A tyrosine sets the character of this site. It sits on a strand of the target, offering a broad aromatic face with a polar tip, and charged residues of both signs lie around it. A good binder has to satisfy the greasy surface and the charges together.

The target is the nucleoside diphosphate kinase regulator from Candidatus Anammoximicrobium sp.; the sequence shown may be one domain of it. The binder is a nanobody of 115 residues. Structures and binding outcomes alike are computed here; nothing has been measured.

Target sequence: MSSVNEHNILVSSVDYGRLDMLLRDEVASGITPRDRILALRVRLQQAQVMEPSELPDDVITMNSTIRLRDLDSDELEVYSLMYPAFANGFKNCISVLAPLGTAILGHRAGDLIDWTMPSGCLRLKVEDVAYQPERVGEDLT

Starting nanobody: QVQLQESGGGLVQAGGSLRLSCAASGSLDDEDVMTWYRQAPGKQREWVATMVFPALLRYASSVEGRFTLSRDNAKNTVYLQMNSLKPEDTAVYYCNLRRRTDEYWGQGTQVTVSS

The tyrosine is the target's Tyr131. In the starting model, the binder's Thr50 and Arg58, both in CDR2, rest against it. Framework residues Tyr37 and Trp47 cover the target's Val136, and Val33 in CDR1 meets Ala130. The backbone of Glu31 hydrogen-bonds to Arg67, while CDR3 brings arginines to a surface that holds both acids and the target's own Arg135. Each candidate below changes two binder residues and is compared with the current lead, which at first is this starting design.

## Candidate 1: T35I and R100Y

Thr35, at the end of CDR1, has no steady contact with the target. Arg100, in CDR3, forms a salt bridge with the target's Glu127, though the target's Arg69 is close enough to repel it. T35I swaps a small polar residue for a greasy one, and R100Y trades a positive charge for a neutral aromatic ring.

The pair is predicted to bind worse than the starting design, which remains the current lead. The model does not settle on a reliable placement, so new contacts can't be read. One likely factor is that tyrosine has no charge to offer Glu127, but T35I changed at the same time.

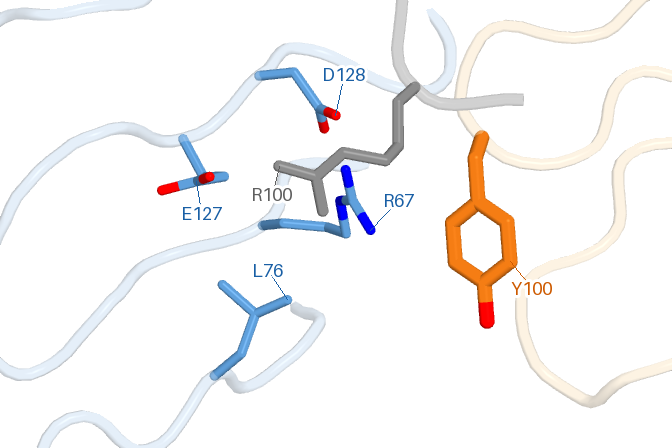
Close-up of R100Y, with the old side chain in gray, the new one in orange and target residues including Arg67, Glu127 and Asp128 in blue. These views use one predicted model apiece and draw its polar contacts as dashes; the description keeps to bonds found in a majority of the models.

## Candidate 2: T101R and D102V

These neighbors sit near the tip of CDR3, and neither has a steady contact in the current lead. T101R introduces a long, positively charged side chain; D102V removes a negative charge and leaves a small greasy residue.

This candidate is computed to be favorable, and it becomes the current lead with both edits carried forward. Arg101 now forms salt bridges with the target's Asp57 and Asp58, while Val102 still touches nothing steadily. The new charge pairing probably explains the gain, although the two edits were never separated.

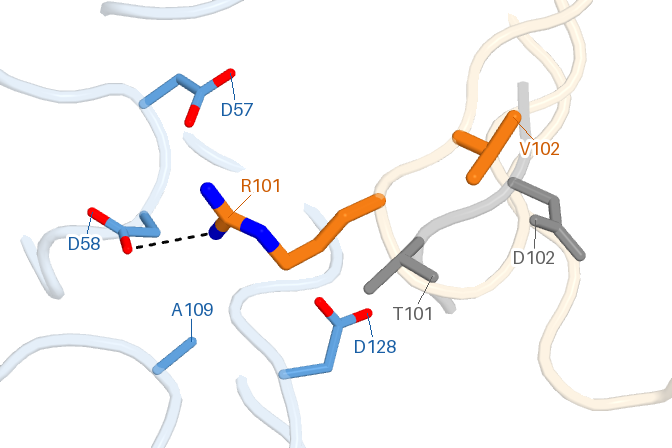
Close-up of T101R and D102V beside the target's Asp57, Asp58, Ala109 and Asp128.

## Candidate 3: D32Q and L56Y

Asp32 in CDR1 only grazes the target's Arg67, and Leu56 in CDR2 lies against Thr65. D32Q keeps a polar side chain but drops its negative charge. L56Y puts a larger aromatic ring where leucine was.

The changes are expected to reduce affinity, so the current lead stays. Tyr56 does gain surface, reaching Val78 and Asn92 as well as Thr65, and Gln32 makes the same light contact as before. However, the hydrogen bond from Glu31's backbone to Arg67 disappears. That loss may outweigh the added contact, though the model can't say which edit caused it.

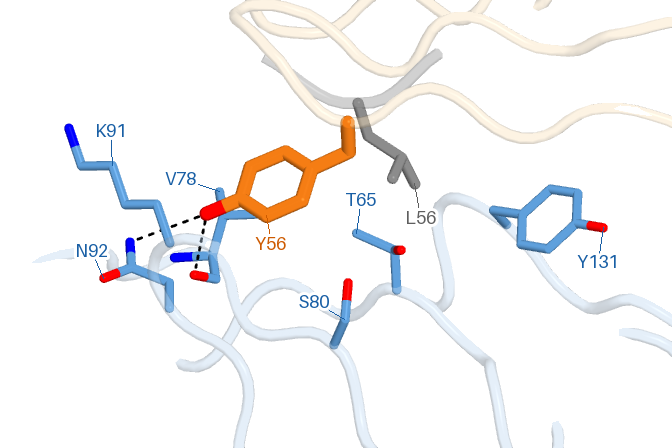
Close-up of L56Y near the target's Thr65, Val78, Asn92 and Tyr131.

## Candidate 4: V52Y and R58I

Both positions are in CDR2. Val52 rests on the target's Ala130. Arg58 does more: its side chain hydrogen-bonds to the backbone of Asn63, lies against Tyr131 and forms a salt bridge with Glu138. V52Y adds a bulky ring, and R58I replaces the charged chain with a purely greasy one.

Predicted binding is far worse, and neither edit is kept. No dependable pose emerges to show what the new residues touch. Isoleucine can't pair with Glu138 or make a side-chain hydrogen bond, which probably contributes, but the bulk of Tyr52 can't be ruled out.

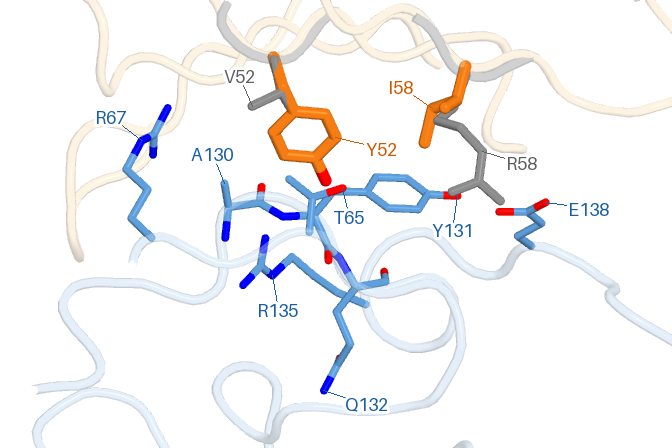
Close-up of R58I and V52Y, laid onto the earlier design's pose, with the target's Ala130, Tyr131 and Glu138 among the residues drawn.

## Candidate 5: D30S and V52G

Asp30 in CDR1 brushes the target's Arg67, and Val52 again covers Ala130. D30S removes a charge, while V52G removes the side chain altogether.

The pair is computed to be neutral, about level with the current lead, which is left unchanged. Neither new residue has a steady contact with the target. The lost contacts were small ones, so perhaps they contributed little to the predicted binding, or the two edits offset each other.

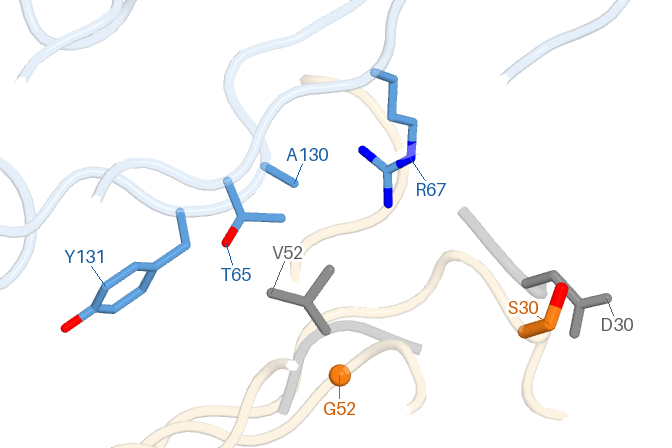
Close-up of V52G and D30S near the target's Thr65, Arg67, Ala130 and Tyr131.

## Candidate 6: V52I and F53T

Val52 still sits on Ala130, and its neighbor Phe53 scarcely meets Arg67. V52I lengthens a greasy side chain by one carbon. F53T exchanges a large aromatic residue for a small polar one.

This pair is predicted to bind far better and becomes the current lead, both edits included. Ile52 now lies against Thr65 and Tyr131, while Thr53 has no steady contact. In CDR3, Arg98 exchanges a salt bridge with Asp57 for one with Asp128. The slightly larger greasy side chain plausibly suits Tyr131 better, but the share owed to F53T is unknown.

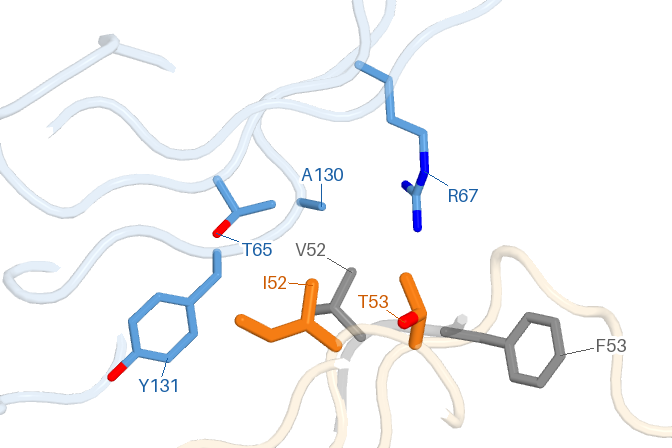
Close-up of V52I and F53T near the target's Thr65, Arg67, Ala130 and Tyr131.

## Candidate 7: I52E and R101M

Ile52 covers Thr65 and Tyr131, and Arg101 holds a salt bridge with Asp58. I52E puts a negative charge on the greasy contact; R101M keeps a long side chain but makes it neutral.

Together they are computed to be strongly unfavorable, and the current lead holds. The predicted placement is too uncertain to assign new contacts. Both changes work against the local chemistry, since glutamate is a poor match for a greasy contact and methionine can't pair with an aspartate.

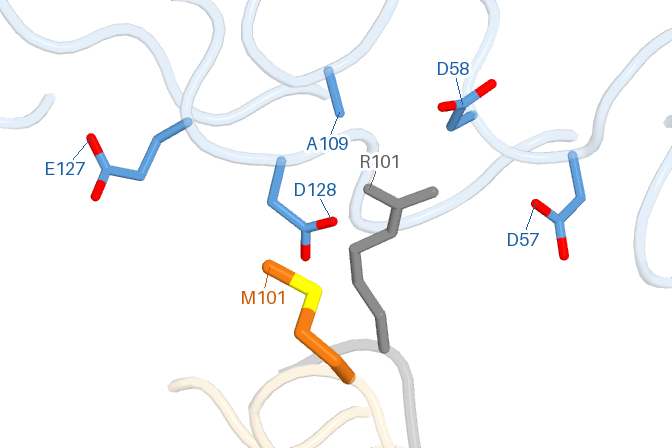
Close-up of R101M, laid onto the earlier design's pose, near the target's Asp57, Asp58 and Asp128.

## Candidate 8: L56Q and R58A

Leu56 now makes only light contact with Thr65 and Ser80. Arg58 keeps its three roles: the hydrogen bond to Asn63's backbone, the contact with Tyr131 and the salt bridge with Glu138. L56Q offers a polar group, and R58A cuts the arginine back to a stub.

A large drop in affinity is expected, so the lead does not change. Gln56 gains hydrogen bonds to Thr65 and Ser80, but Ala58 merely grazes Tyr131. The new polar contacts apparently don't make up for what the arginine supplied.

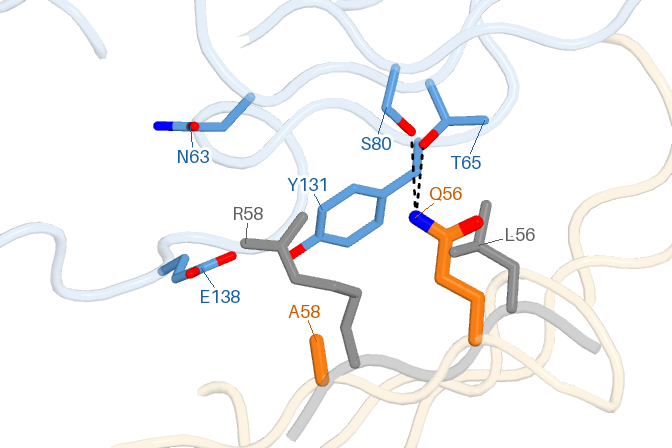
Close-up of L56Q and R58A near the target's Asn63, Thr65, Ser80, Tyr131 and Glu138.

## Candidate 9: D30L and R98D

Asp30 has no steady contact in the current lead. Arg98 forms a salt bridge with Asp128 and also lies along Arg135, despite their matching charges. D30L makes a charged position greasy, and R98D reverses the charge in CDR3.

The candidate is predicted to bind far worse and is set aside. Its contacts can't be assigned with confidence. An aspartate at 98 would relieve the repulsion from Arg135 but would face Asp128 with the same charge, a likely part of the problem.

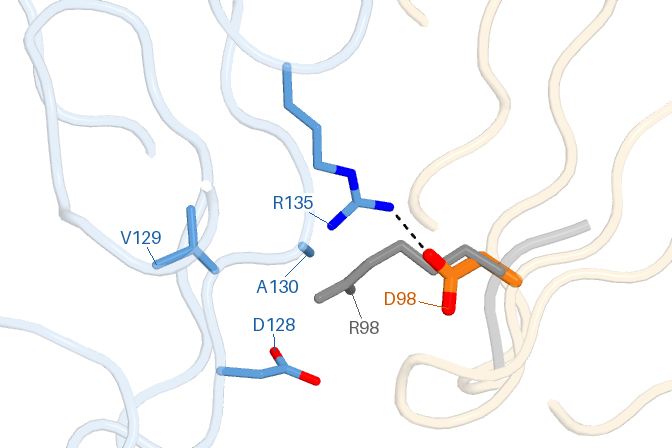
Close-up of R98D near the target's Asp128, Val129, Ala130 and Arg135.

## Candidate 10: L56Q and R58W

Leu56 has its light touch on Thr65 and Ser80, and Arg58 its links to Asn63, Tyr131 and Glu138. Here L56Q returns alongside R58W, which puts a large aromatic side chain beside the target's tyrosine.

The result is computed to be highly unfavorable, leaving the current lead in place. The model finds no trustworthy arrangement for either new residue. Tryptophan could suit an aromatic neighbor, but it has no charge for Glu138, which may be why the swap doesn't pay.

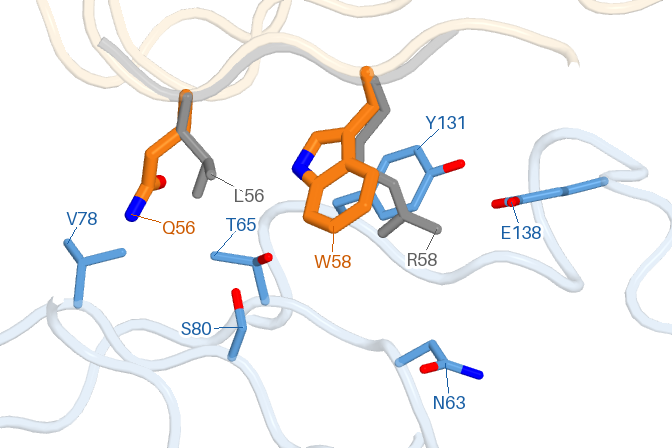
Close-up of R58W and L56Q, laid onto the earlier design's pose, near the target's Asn63, Thr65, Tyr131 and Glu138.

## Candidate 11: D30H and R58Y

Asp30 still lacks a steady contact, while Arg58 bridges Glu138, covers Tyr131 and hydrogen-bonds to Asn63's backbone. D30H brings in a ring, and R58Y tests an aromatic residue that also carries a polar hydroxyl.

Affinity is expected to fall sharply, and the current lead is retained. Once more the pose is too unsure to reveal new contacts. Tyrosine can form hydrogen bonds but lacks arginine's positive charge, so the lost pairing with Glu138 is a reasonable suspect.

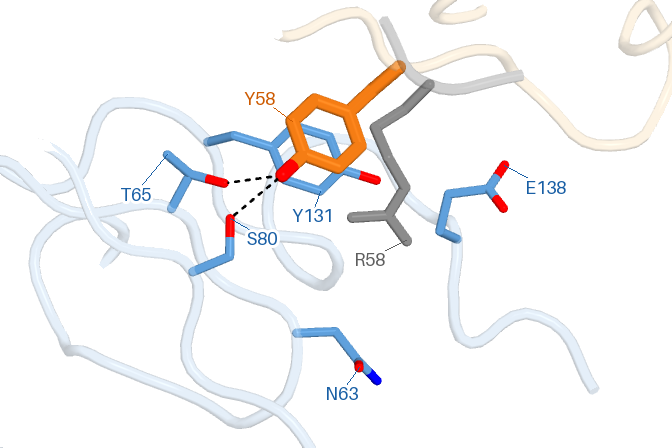
Close-up of R58Y near the target's Asn63, Thr65, Ser80, Tyr131 and Glu138.

## Candidate 12: V33D and R98Y

Val33 covers Ala130, and Arg98 pairs with Asp128 beside Arg135. V33D sets a negative charge against a small greasy residue. R98Y gives up a positive charge for a neutral ring.

This combination is predicted to bind far worse, so neither edit goes forward. No new contact can be named, because the modelled placement is not reliable. Burdening Ala130 with a charge and leaving Asp128 without its partner could each hurt, and the pair doesn't separate them.

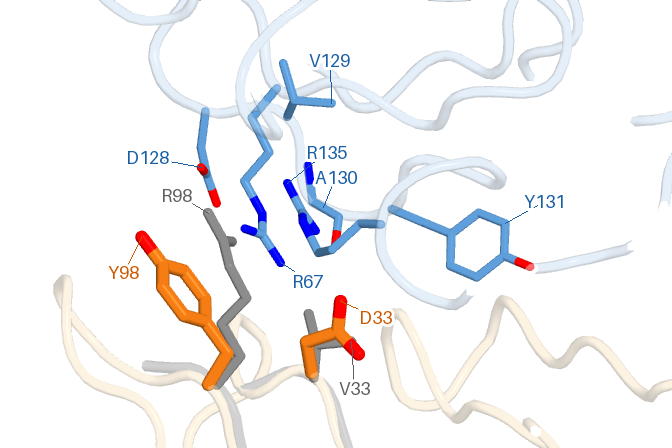
Close-up of R98Y and V33D, laid onto the earlier design's pose, near the target's Asp128, Ala130 and Arg135.

## Candidate 13: R98K and R101F

Arg98 pairs with Asp128, and Arg101 with Asp58. R98K preserves the positive charge in a different shape, whereas R101F replaces charge with a greasy ring.

The two edits are computed to be very unfavorable, and the lead stands. Lys98's side chain hydrogen-bonds to the backbone of Val129 and remains near the like-charged Arg135. Phe101 lightly meets Ala109 and Glu127, and the binder's Glu103 gains a salt bridge with Arg135. Even so, the pairings with Asp128 and Asp58 are both gone, which probably costs more than the new contacts return.

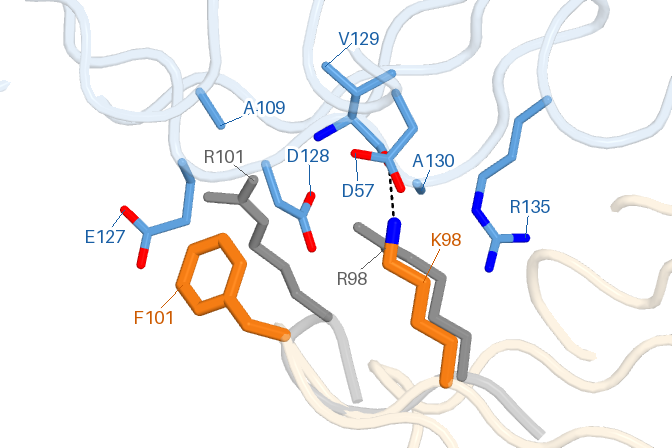
Close-up of R98K and R101F near the target's Asp57, Glu127, Asp128, Val129 and Arg135.

## Candidate 14: I52V and R101T

Ile52 lies on Thr65 and Tyr131, and Arg101 reaches Asp58. I52V trims one carbon, and R101T restores the small polar residue of the starting design.

The candidate is predicted to bind worse, and the current lead is kept. Val52 still covers Thr65 and Tyr131, but Thr101 has no steady contact, and Arg98 loses its salt bridge with Asp128. With the greasy contact largely preserved, the missing charge pairs are the likelier cause.

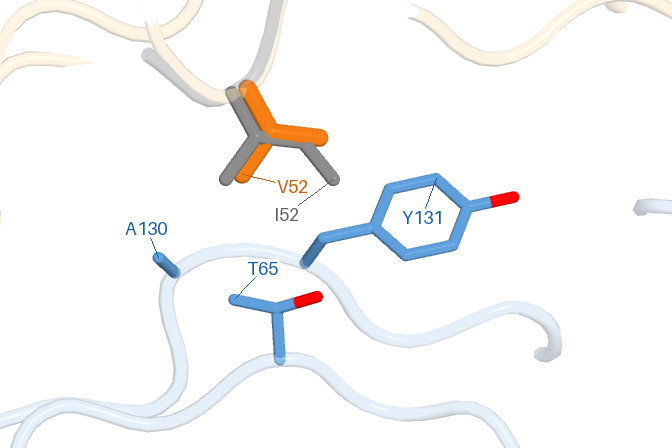
Close-up of I52V near the target's Thr65, Ala130 and Tyr131.

## Candidate 15: V33M and I52E

Val33 sits on Ala130, and Ile52 on Thr65 and Tyr131. V33M stays greasy but is longer and more flexible, while I52E again places an acid in the CDR2 contact.

Affinity is expected to drop steeply, and both edits are dropped. The pose isn't dependable enough to describe new contacts. A charge at 52 fits poorly with the greasy contact there, though V33M may share the blame.

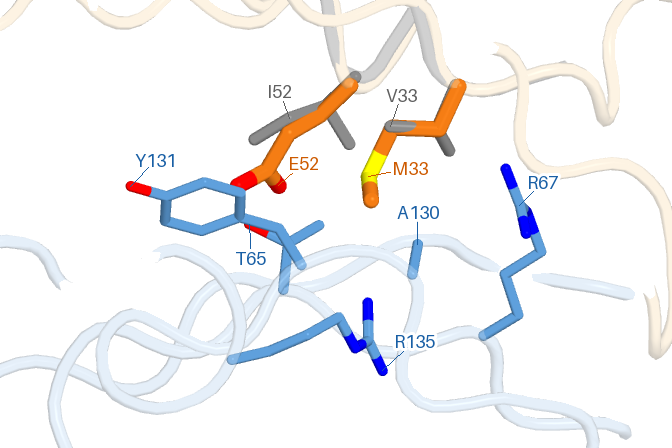
Close-up of I52E and V33M, laid onto the earlier design's pose, near the target's Thr65, Ala130 and Tyr131.

## The overall best

The best design is candidate 6, which carries T101R, D102V, V52I and F53T. It is predicted to bind far better than the starting nanobody, with moderate confidence in the modelled interface.

Final nanobody: QVQLQESGGGLVQAGGSLRLSCAASGSLDDEDVMTWYRQAPGKQREWVATMITPALLRYASSVEGRFTLSRDNAKNTVYLQMNSLKPEDTAVYYCNLRRRRVEYWGQGTQVTVSS

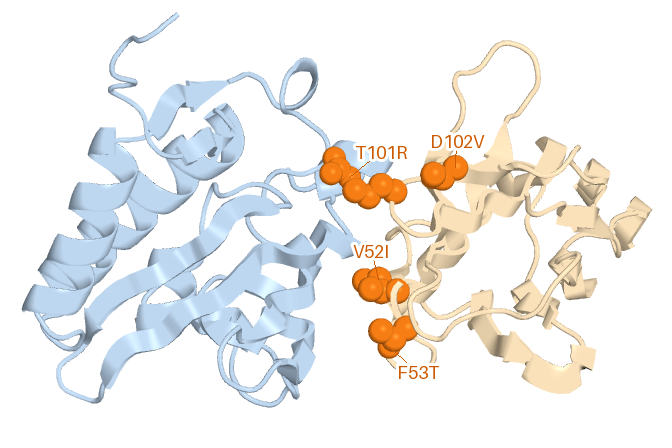
The whole final complex, with the target in pale blue, the binder in pale orange and the side chains that differ from the start as orange spheres.

## What this target wants from a binder

The predictions most consistently favor arginine at binder position 58, where one side chain serves Asn63, Tyr131 and Glu138. Isoleucine, alanine, tryptophan and tyrosine all came with large predicted losses, though always alongside a second edit.

At 52, they favor a compact greasy residue, with isoleucine in the best design. Valine is workable, and glycine in place of valine made little difference in an earlier lead. Glutamate is best avoided: both pairs containing it did far worse.

CDR3 should present positive charge to the target's acids: Arg98 to Asp128 and Arg101 to Asp58. Aspartate, tyrosine and lysine at 98 all coincided with large losses, so charge alone may not be enough there. At 101, threonine, methionine and phenylalanine all accompanied losses. None of these edits was tested alone.

Val33 is worth keeping against Ala130, since the pairs with aspartate or methionine there fared badly. Glu31, Tyr37, Trp47 and Thr50 also contribute modelled contacts, but they were never varied, so their importance is inferred from the structure alone.

The broader lesson is to match greasy side chains to Tyr131 and Ala130, meet the acids with arginine, and avoid trading an established charge pair for extra surface or a new hydrogen bond.